Biochemist: How does a small helical binder grip a site where arginines and lysines mix with exposed hydrophobic side chains and loop backbone? The target is a META domain-containing protein from an unclassified Sulfurovum.

Target sequence: MLNKKSLIATLLVSLCTSSLSAQTKSVDLDDLHGNWHLRTMDGKDVRKARAILDFDAKNMKLNGFDGCNRMSSELKTNNETLKSTKLAATRMGCRQSIHSYVRKRLHRTVKEGFTVTEATQNGIEGILVKSSKHELFFKWMSS

Starting minibinder, 67 residues: GIEALFERIYAILYDNLGLPIEVLDRLHERIKRRVRADRELYEKLMNAKDDDEIFFILYRNFIKNGN

Predicted starting complex, target first:
Amino acid sequence: MLNKKSLIATLLVSLCTSSLSAQTKSVDLDDLHGNWHLRTMDGKDVRKARAILDFDAKNMKLNGFDGCNRMSSELKTNNETLKSTKLAATRMGCRQSIHSYVRKRLHRTVKEGFTVTEATQNGIEGILVKSSKHELFFKWMSS
Amino acid sequence: GIEALFERIYAILYDNLGLPIEVLDRLHERIKRRVRADRELYEKLMNAKDDDEIFFILYRNFIKNGN
Repeated sequence: MLNKKSLIATLLVSLCTSSLSAQTKSVDLDDLHGNWHLRTMDGKDVRKARAILDFDAKNMKLNGFDGCNRMSSELKTNNETLKSTKLAATRMGCRQSIHSYVRKRLHRTVKEGFTVTEATQNGIEGILVKSSKHELFFKWMSS
Repeated sequence: GIEALFERIYAILYDNLGLPIEVLDRLHERIKRRVRADRELYEKLMNAKDDDEIFFILYRNFIKNGN
């Protein structure tokens, strides 16, 4: 080992630059504005439930269709985490079990708080909505 | 034509909404009146590629705001 001080300086620079590779691209709140159709929940195909997240970034609202009912809420942000508060939904029952399965877990997800990242599943570009308990993939709804 | 579209819409409402039949029937009649009066909405529904797109059009125009 001919130059101990030079090797230490080189390693420290390399270590500092390597920390940038671990970051996941998050989605800007303004880019979320609009309607998103739920396609998968925890790896399960739930497209038939027709659940929708409807982000109103200008008014800080998160509305949608929970698989059974229209829902509305206020959207809050804390750093990268988003969350629904004052969540309200009409109380109508669902006819099929997949709709009830989705409603329960979608409500849990948006109430507990979630992050949003860009993702692709099966060649479909969309967003990945992740909470502590659930991972949901949404596709943009064209107007 | 338009009558086949209305039958398809009723099936979509029935499958996805937990509304009592009386309420579904009133919503369906409201949708029919609106579609007959709104050429742009009619064209969107007729050009929808699948039931998902039809439901999303119905969400935006009738379900989101309760109209």

Structural biologist: It must make up for the water that polar groups lose on binding. All structures and binding effects here are computed estimates, still needing experimental confirmation.

Biochemist: What does N to D at position 16, in the binder's first helix, do?

Structural biologist: Predicted affinity falls. Asparagine rests against target H99; aspartate keeps that contact and adds a salt bridge to target R50. However, binder F56 shifts off target H37 and I52, and binder Y59 loses its hydrogen bond to target D54, which may outweigh the gain. The starting design remains the current lead.

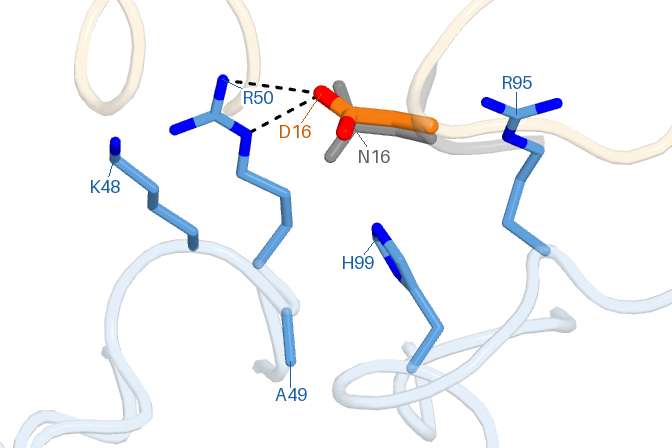
N to D at position 16, old side chain gray and new orange, with target K48, R50, R95 and H99 in blue. Throughout, dashed lines are the polar contacts of just the one model drawn; some don't hold up in repeat predictions, and the text doesn't count them.

Biochemist: And N to P at position 16?

Structural biologist: That mutant comes out far behind in the prediction. Asparagine touches target H99, but with proline the binder cannot be placed reliably. Proline lacks an amide hydrogen and restricts the backbone, so it may distort the helix.

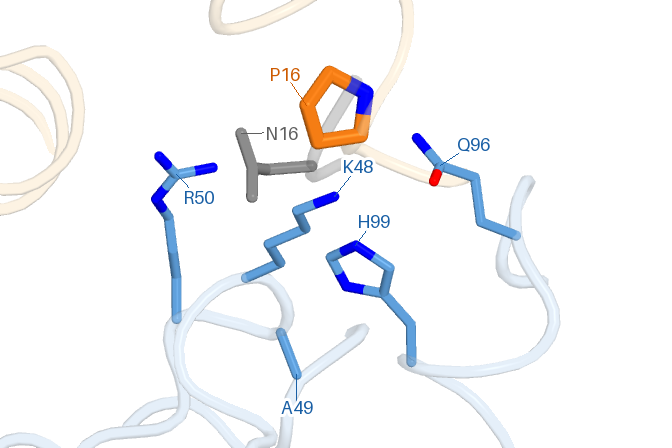
N to P at position 16, overlaid on the earlier pose, near target K48, R50, Q96 and H99.

Biochemist: What about F to V at position 56, in the fourth helix?

Structural biologist: It is expected to enhance affinity, and this mutant becomes the current lead. Phenylalanine lies against target H37, I52 and M141; valine keeps the latter two and exchanges H37 for N35. Binder D52 now reaches target H37, so a smaller hydrophobic group may let the helix settle better.

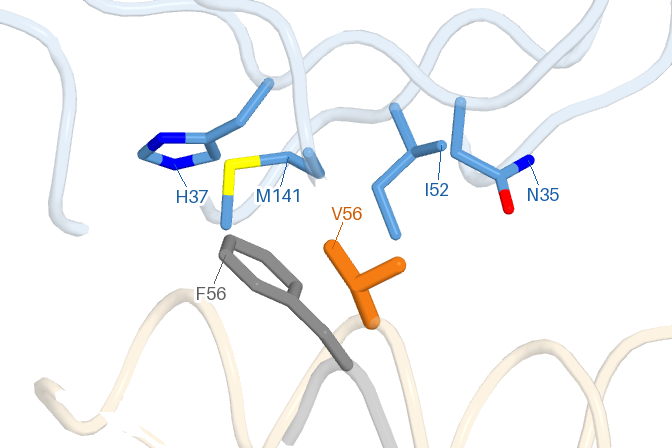
F to V at position 56, with target N35, H37, I52 and M141.

Biochemist: How does D to M at position 52, a turn away, fare?

Structural biologist: Predicted affinity falls sharply. Aspartate forms salt bridges with target R47 and R50, whereas the methionine mutant has no dependable binding arrangement. Leaving those arginines without a countercharge is the likely cost.

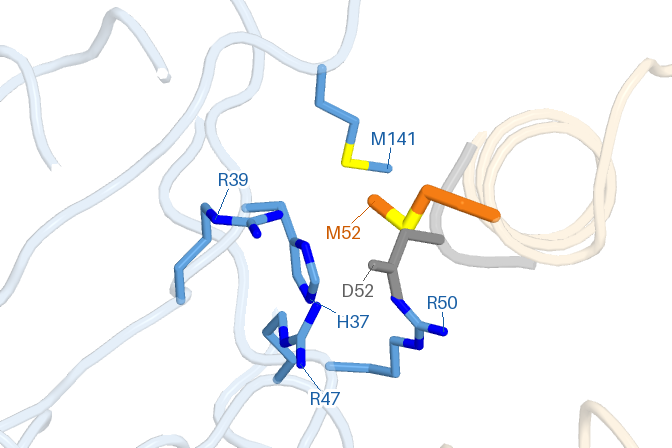
D to M at position 52, with target H37, R39, R47 and R50.

Biochemist: Further along that helix, I to L at position 63?

Structural biologist: Predicted affinity is about unchanged, so isoleucine stays. Its backbone hydrogen-bonds to target R70, which leucine only grazes, suggesting that this bond contributes little.

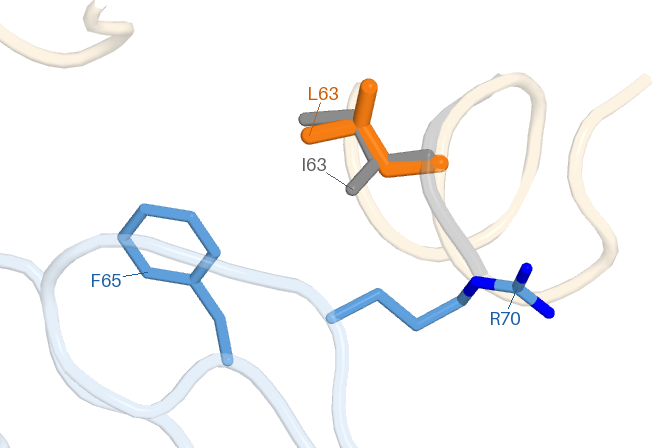
I to L at position 63, beside target F65 and R70.

Biochemist: What happens with V to S at position 56?

Structural biologist: The replacement is expected to reduce affinity greatly. Valine sits against target N35, I52 and M141, while serine yields no trustworthy placement. Smallness alone seems insufficient: the isoleucine and methionine probably need a nonpolar partner.

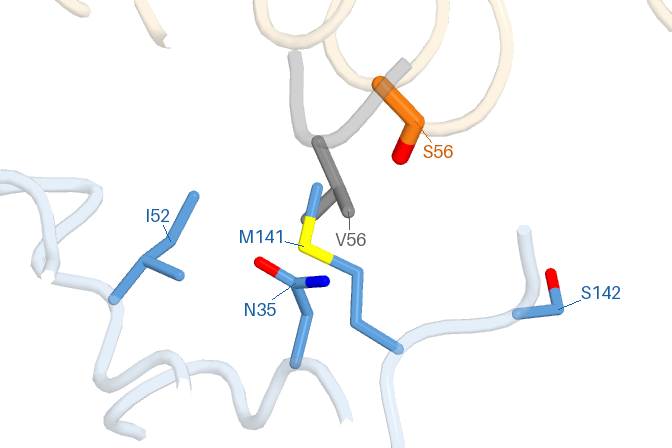
V to S at position 56, with target N35, I52 and M141.

Biochemist: And N to D at position 16, made on the current lead?

Structural biologist: It comes out ahead in the prediction and is carried forward with V56. Asparagine touches target R50 and hydrogen-bonds to H99. Aspartate pairs with the charge of target R50, contacts K48, and makes backbone hydrogen bonds with Q96 and H99. Binder G18 also gains a backbone bond to target G67. The same replacement loses alongside binder F56, so its value depends on position 56, perhaps because valine lets both regions seat together.

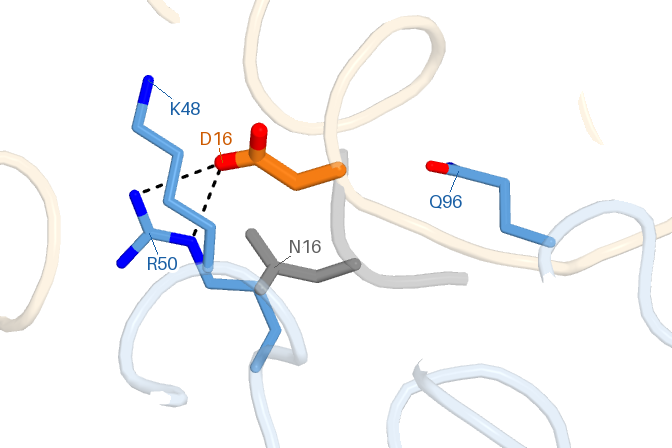
N to D at position 16, the old binder overlaid on the new pose, with target K48, R50 and Q96.

Biochemist: What of D to N at position 52?

Structural biologist: Predicted affinity falls steeply. In the current lead, aspartate forms salt bridges with target R39, R47, R50 and K139. Asparagine is similar in shape but neutral, and gives no convincing complex, which points to the charge as essential.

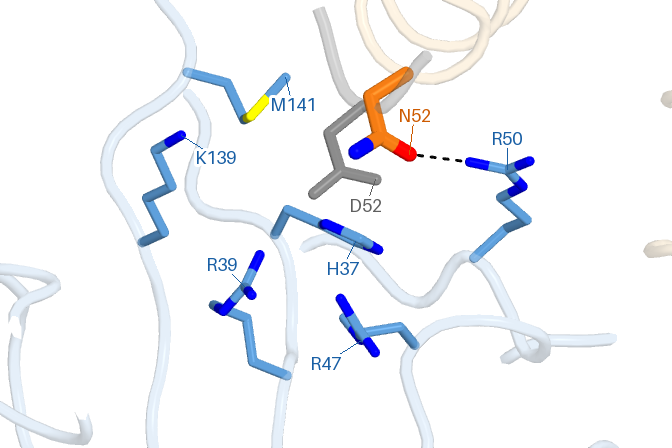
D to N at position 52, among target R39, R47, R50 and K139.

Biochemist: In the second helix, what does L to D at position 27 do?

Structural biologist: This mutant comes out far behind in the prediction. Neither residue contacts the target consistently, yet binder D16 and L17 lose backbone bonds to target Q96. A charge in place of leucine may disturb the binder's own packing.

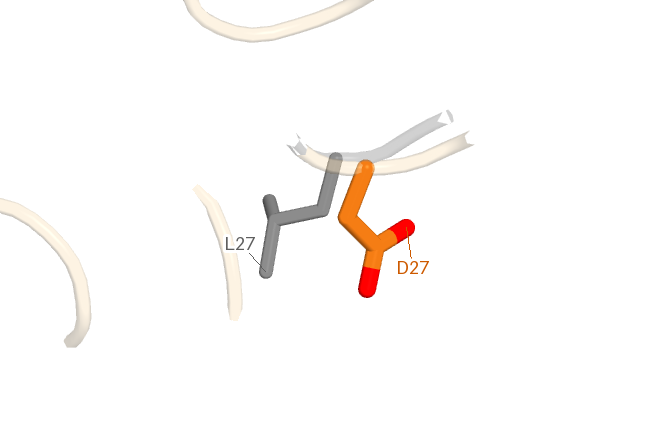
L to D at position 27, with no target residue close enough to draw.

Biochemist: How about D to P at position 16?

Structural biologist: It is expected to reduce affinity substantially. Proline still touches target K48 and R50, but loses the salt bridge to R50 and the backbone bond to Q96. Binder D15, L17 and G18 also lose backbone bonds, consistent with proline distorting this stretch.

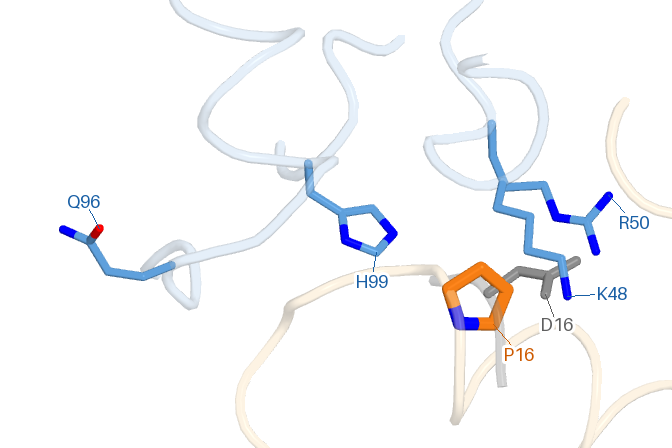
D to P at position 16, with target K48, R50, Q96 and H99.

Biochemist: And I to K at position 21, in the second helix?

Structural biologist: The two come out about level in the prediction, and the current lead stands. Isoleucine leans on target R95, which lysine scarcely reaches. New contacts elsewhere, including binder V23 with target M92, may compensate.

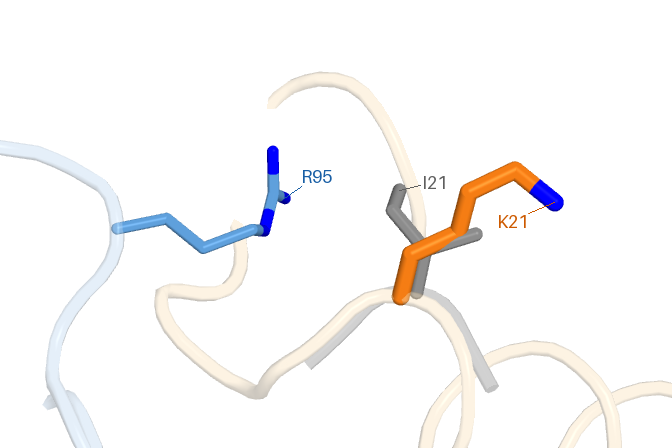
I to K at position 21, beside target R95.

Biochemist: One turn on, L to Q at position 24?

Structural biologist: Predicted affinity falls a long way. Leucine only brushes target R95, while glutamine hydrogen-bonds to it, but binder D16 loses target K48 and Q96, and binder L17 leaves target R50. Leucine may support the helix packing that positions them, a role the new bond would not replace.

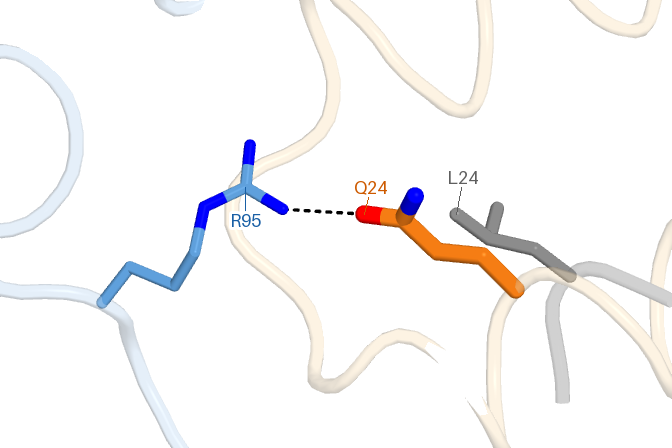
L to Q at position 24, beside target R95.

Biochemist: What does I to N at position 57, in the fourth helix, give?

Structural biologist: Essentially no change in predicted affinity, so it is not kept. Isoleucine hardly meets target S143, and asparagine has no lasting contact. Binder R60 gains hydrogen bonds to the backbone of target M141 and S142, without evident benefit.

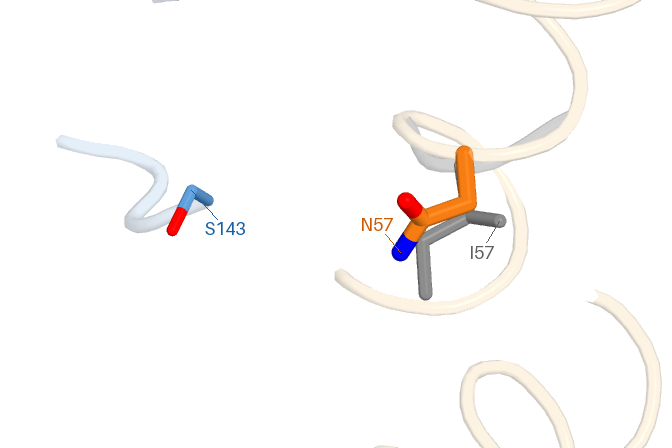
I to N at position 57, near target S143.

Biochemist: And G to F at position 18, in the loop after the first helix?

Structural biologist: That is expected to reduce affinity markedly. Glycine bonds backbone to backbone with target G67 and R95. Phenylalanine instead lies against target R95, S97 and H99, while binder Y14, D15 and D16 lose backbone bonds. Glycine's small size and flexibility probably permit the close approach.

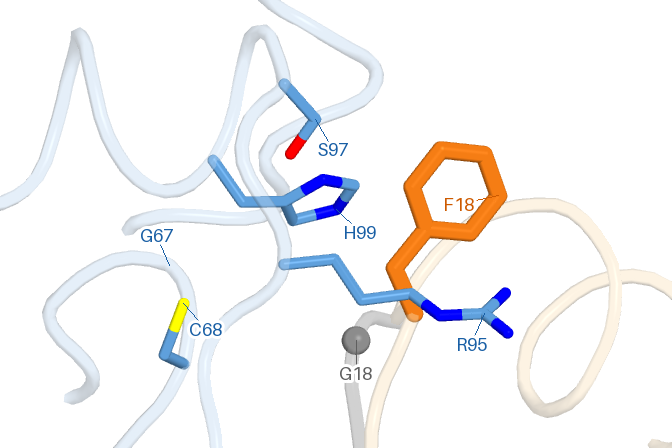
G to F at position 18, with target G67, R95, S97 and H99.

Biochemist: What about D to E at position 52?

Structural biologist: It comes out behind in the prediction. Glutamate retains the salt bridges to target R39 and K139 but loses those to R47 and R50. Its extra methylene seems to misplace the charge, though this costs less than either neutral replacement.

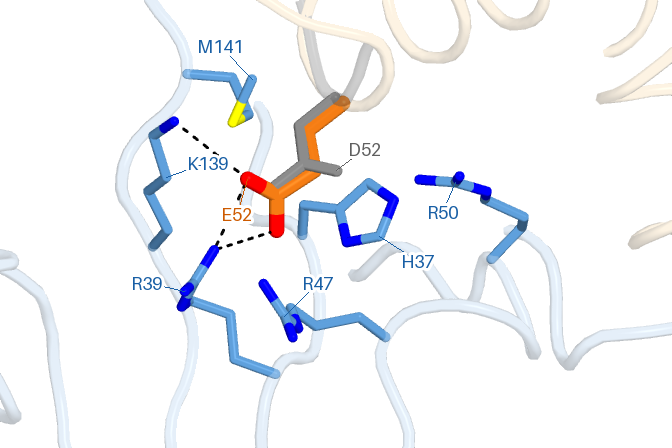
D to E at position 52, among target R39, R47, R50 and K139.

Biochemist: Near the binder's C terminus, G to D at position 66?

Structural biologist: Predicted affinity falls. This loop glycine skims target R70, and aspartate rests against it without forming a salt bridge. The contacts do not explain the loss.

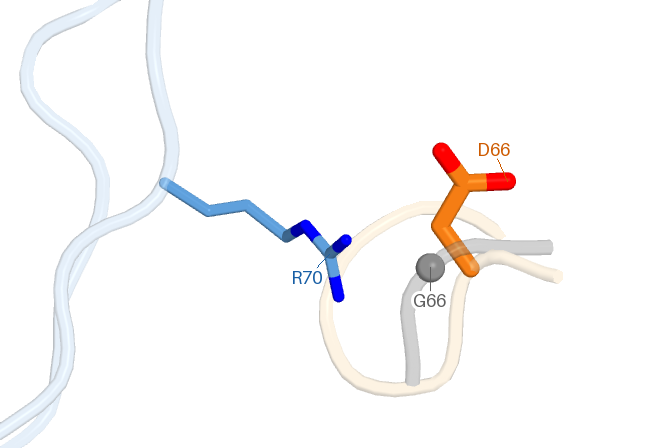
G to D at position 66, beside target R70.

Biochemist: And D to W at position 50, in the loop before the fourth helix?

Structural biologist: The mutant comes out far behind in the prediction. Aspartate forms a salt bridge with target K139, whereas tryptophan finds no stable partner, and binder D15 and D16 lose backbone bonds to target Q96. Both the missing charge and the added bulk could contribute.

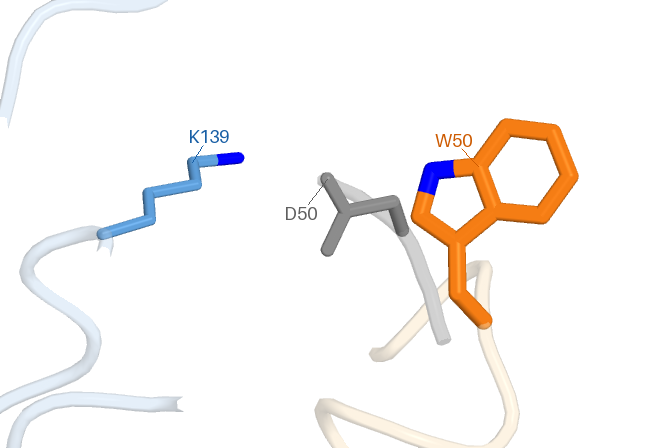
D to W at position 50, near target K139.

Biochemist: Which design is best overall?

Structural biologist: The one combining F to V at position 56 with N to D at position 16. It comes out far ahead of the start in the prediction, with a confidently modelled interface.

Its sequence: GIEALFERIYAILYDDLGLPIEVLDRLHERIKRRVRADRELYEKLMNAKDDDEIFVILYRNFIKNGN

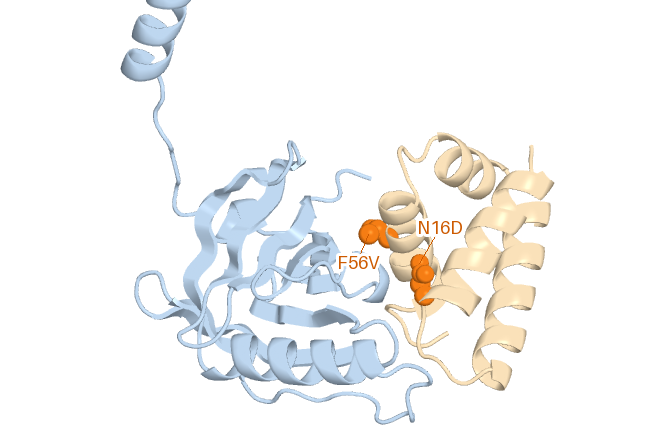
The whole final complex, target pale blue and binder pale orange, with the side chains that differ from the start as orange spheres.

Biochemist: So what does this target want from a binder?

Structural biologist: The predictions favor well-placed carboxylates facing its basic residues. Binder D52 sits among target R39, R47, R50 and K139, binder D50 pairs with target K139, and binder D16 pairs with target R50, helping once position 56 is valine.

They also favor that compact hydrophobic V56 against target M141, and glycine at binder position 18 for backbone pairing with target G67 and R95. Binder F55 and Y59 cover target I52 and F65, while binder R60 and K64 bond to target N35 and D54 respectively, although no mutant tests these positions.

By the same predictions, avoid neutralizing or lengthening binder D52, and avoid proline at 16, bulk at 18, tryptophan at 50, serine at 56 and aspartate at 66. Keep the binder's leucines at 24 and 27, which have little contact with the target but may hold the binding surface in shape.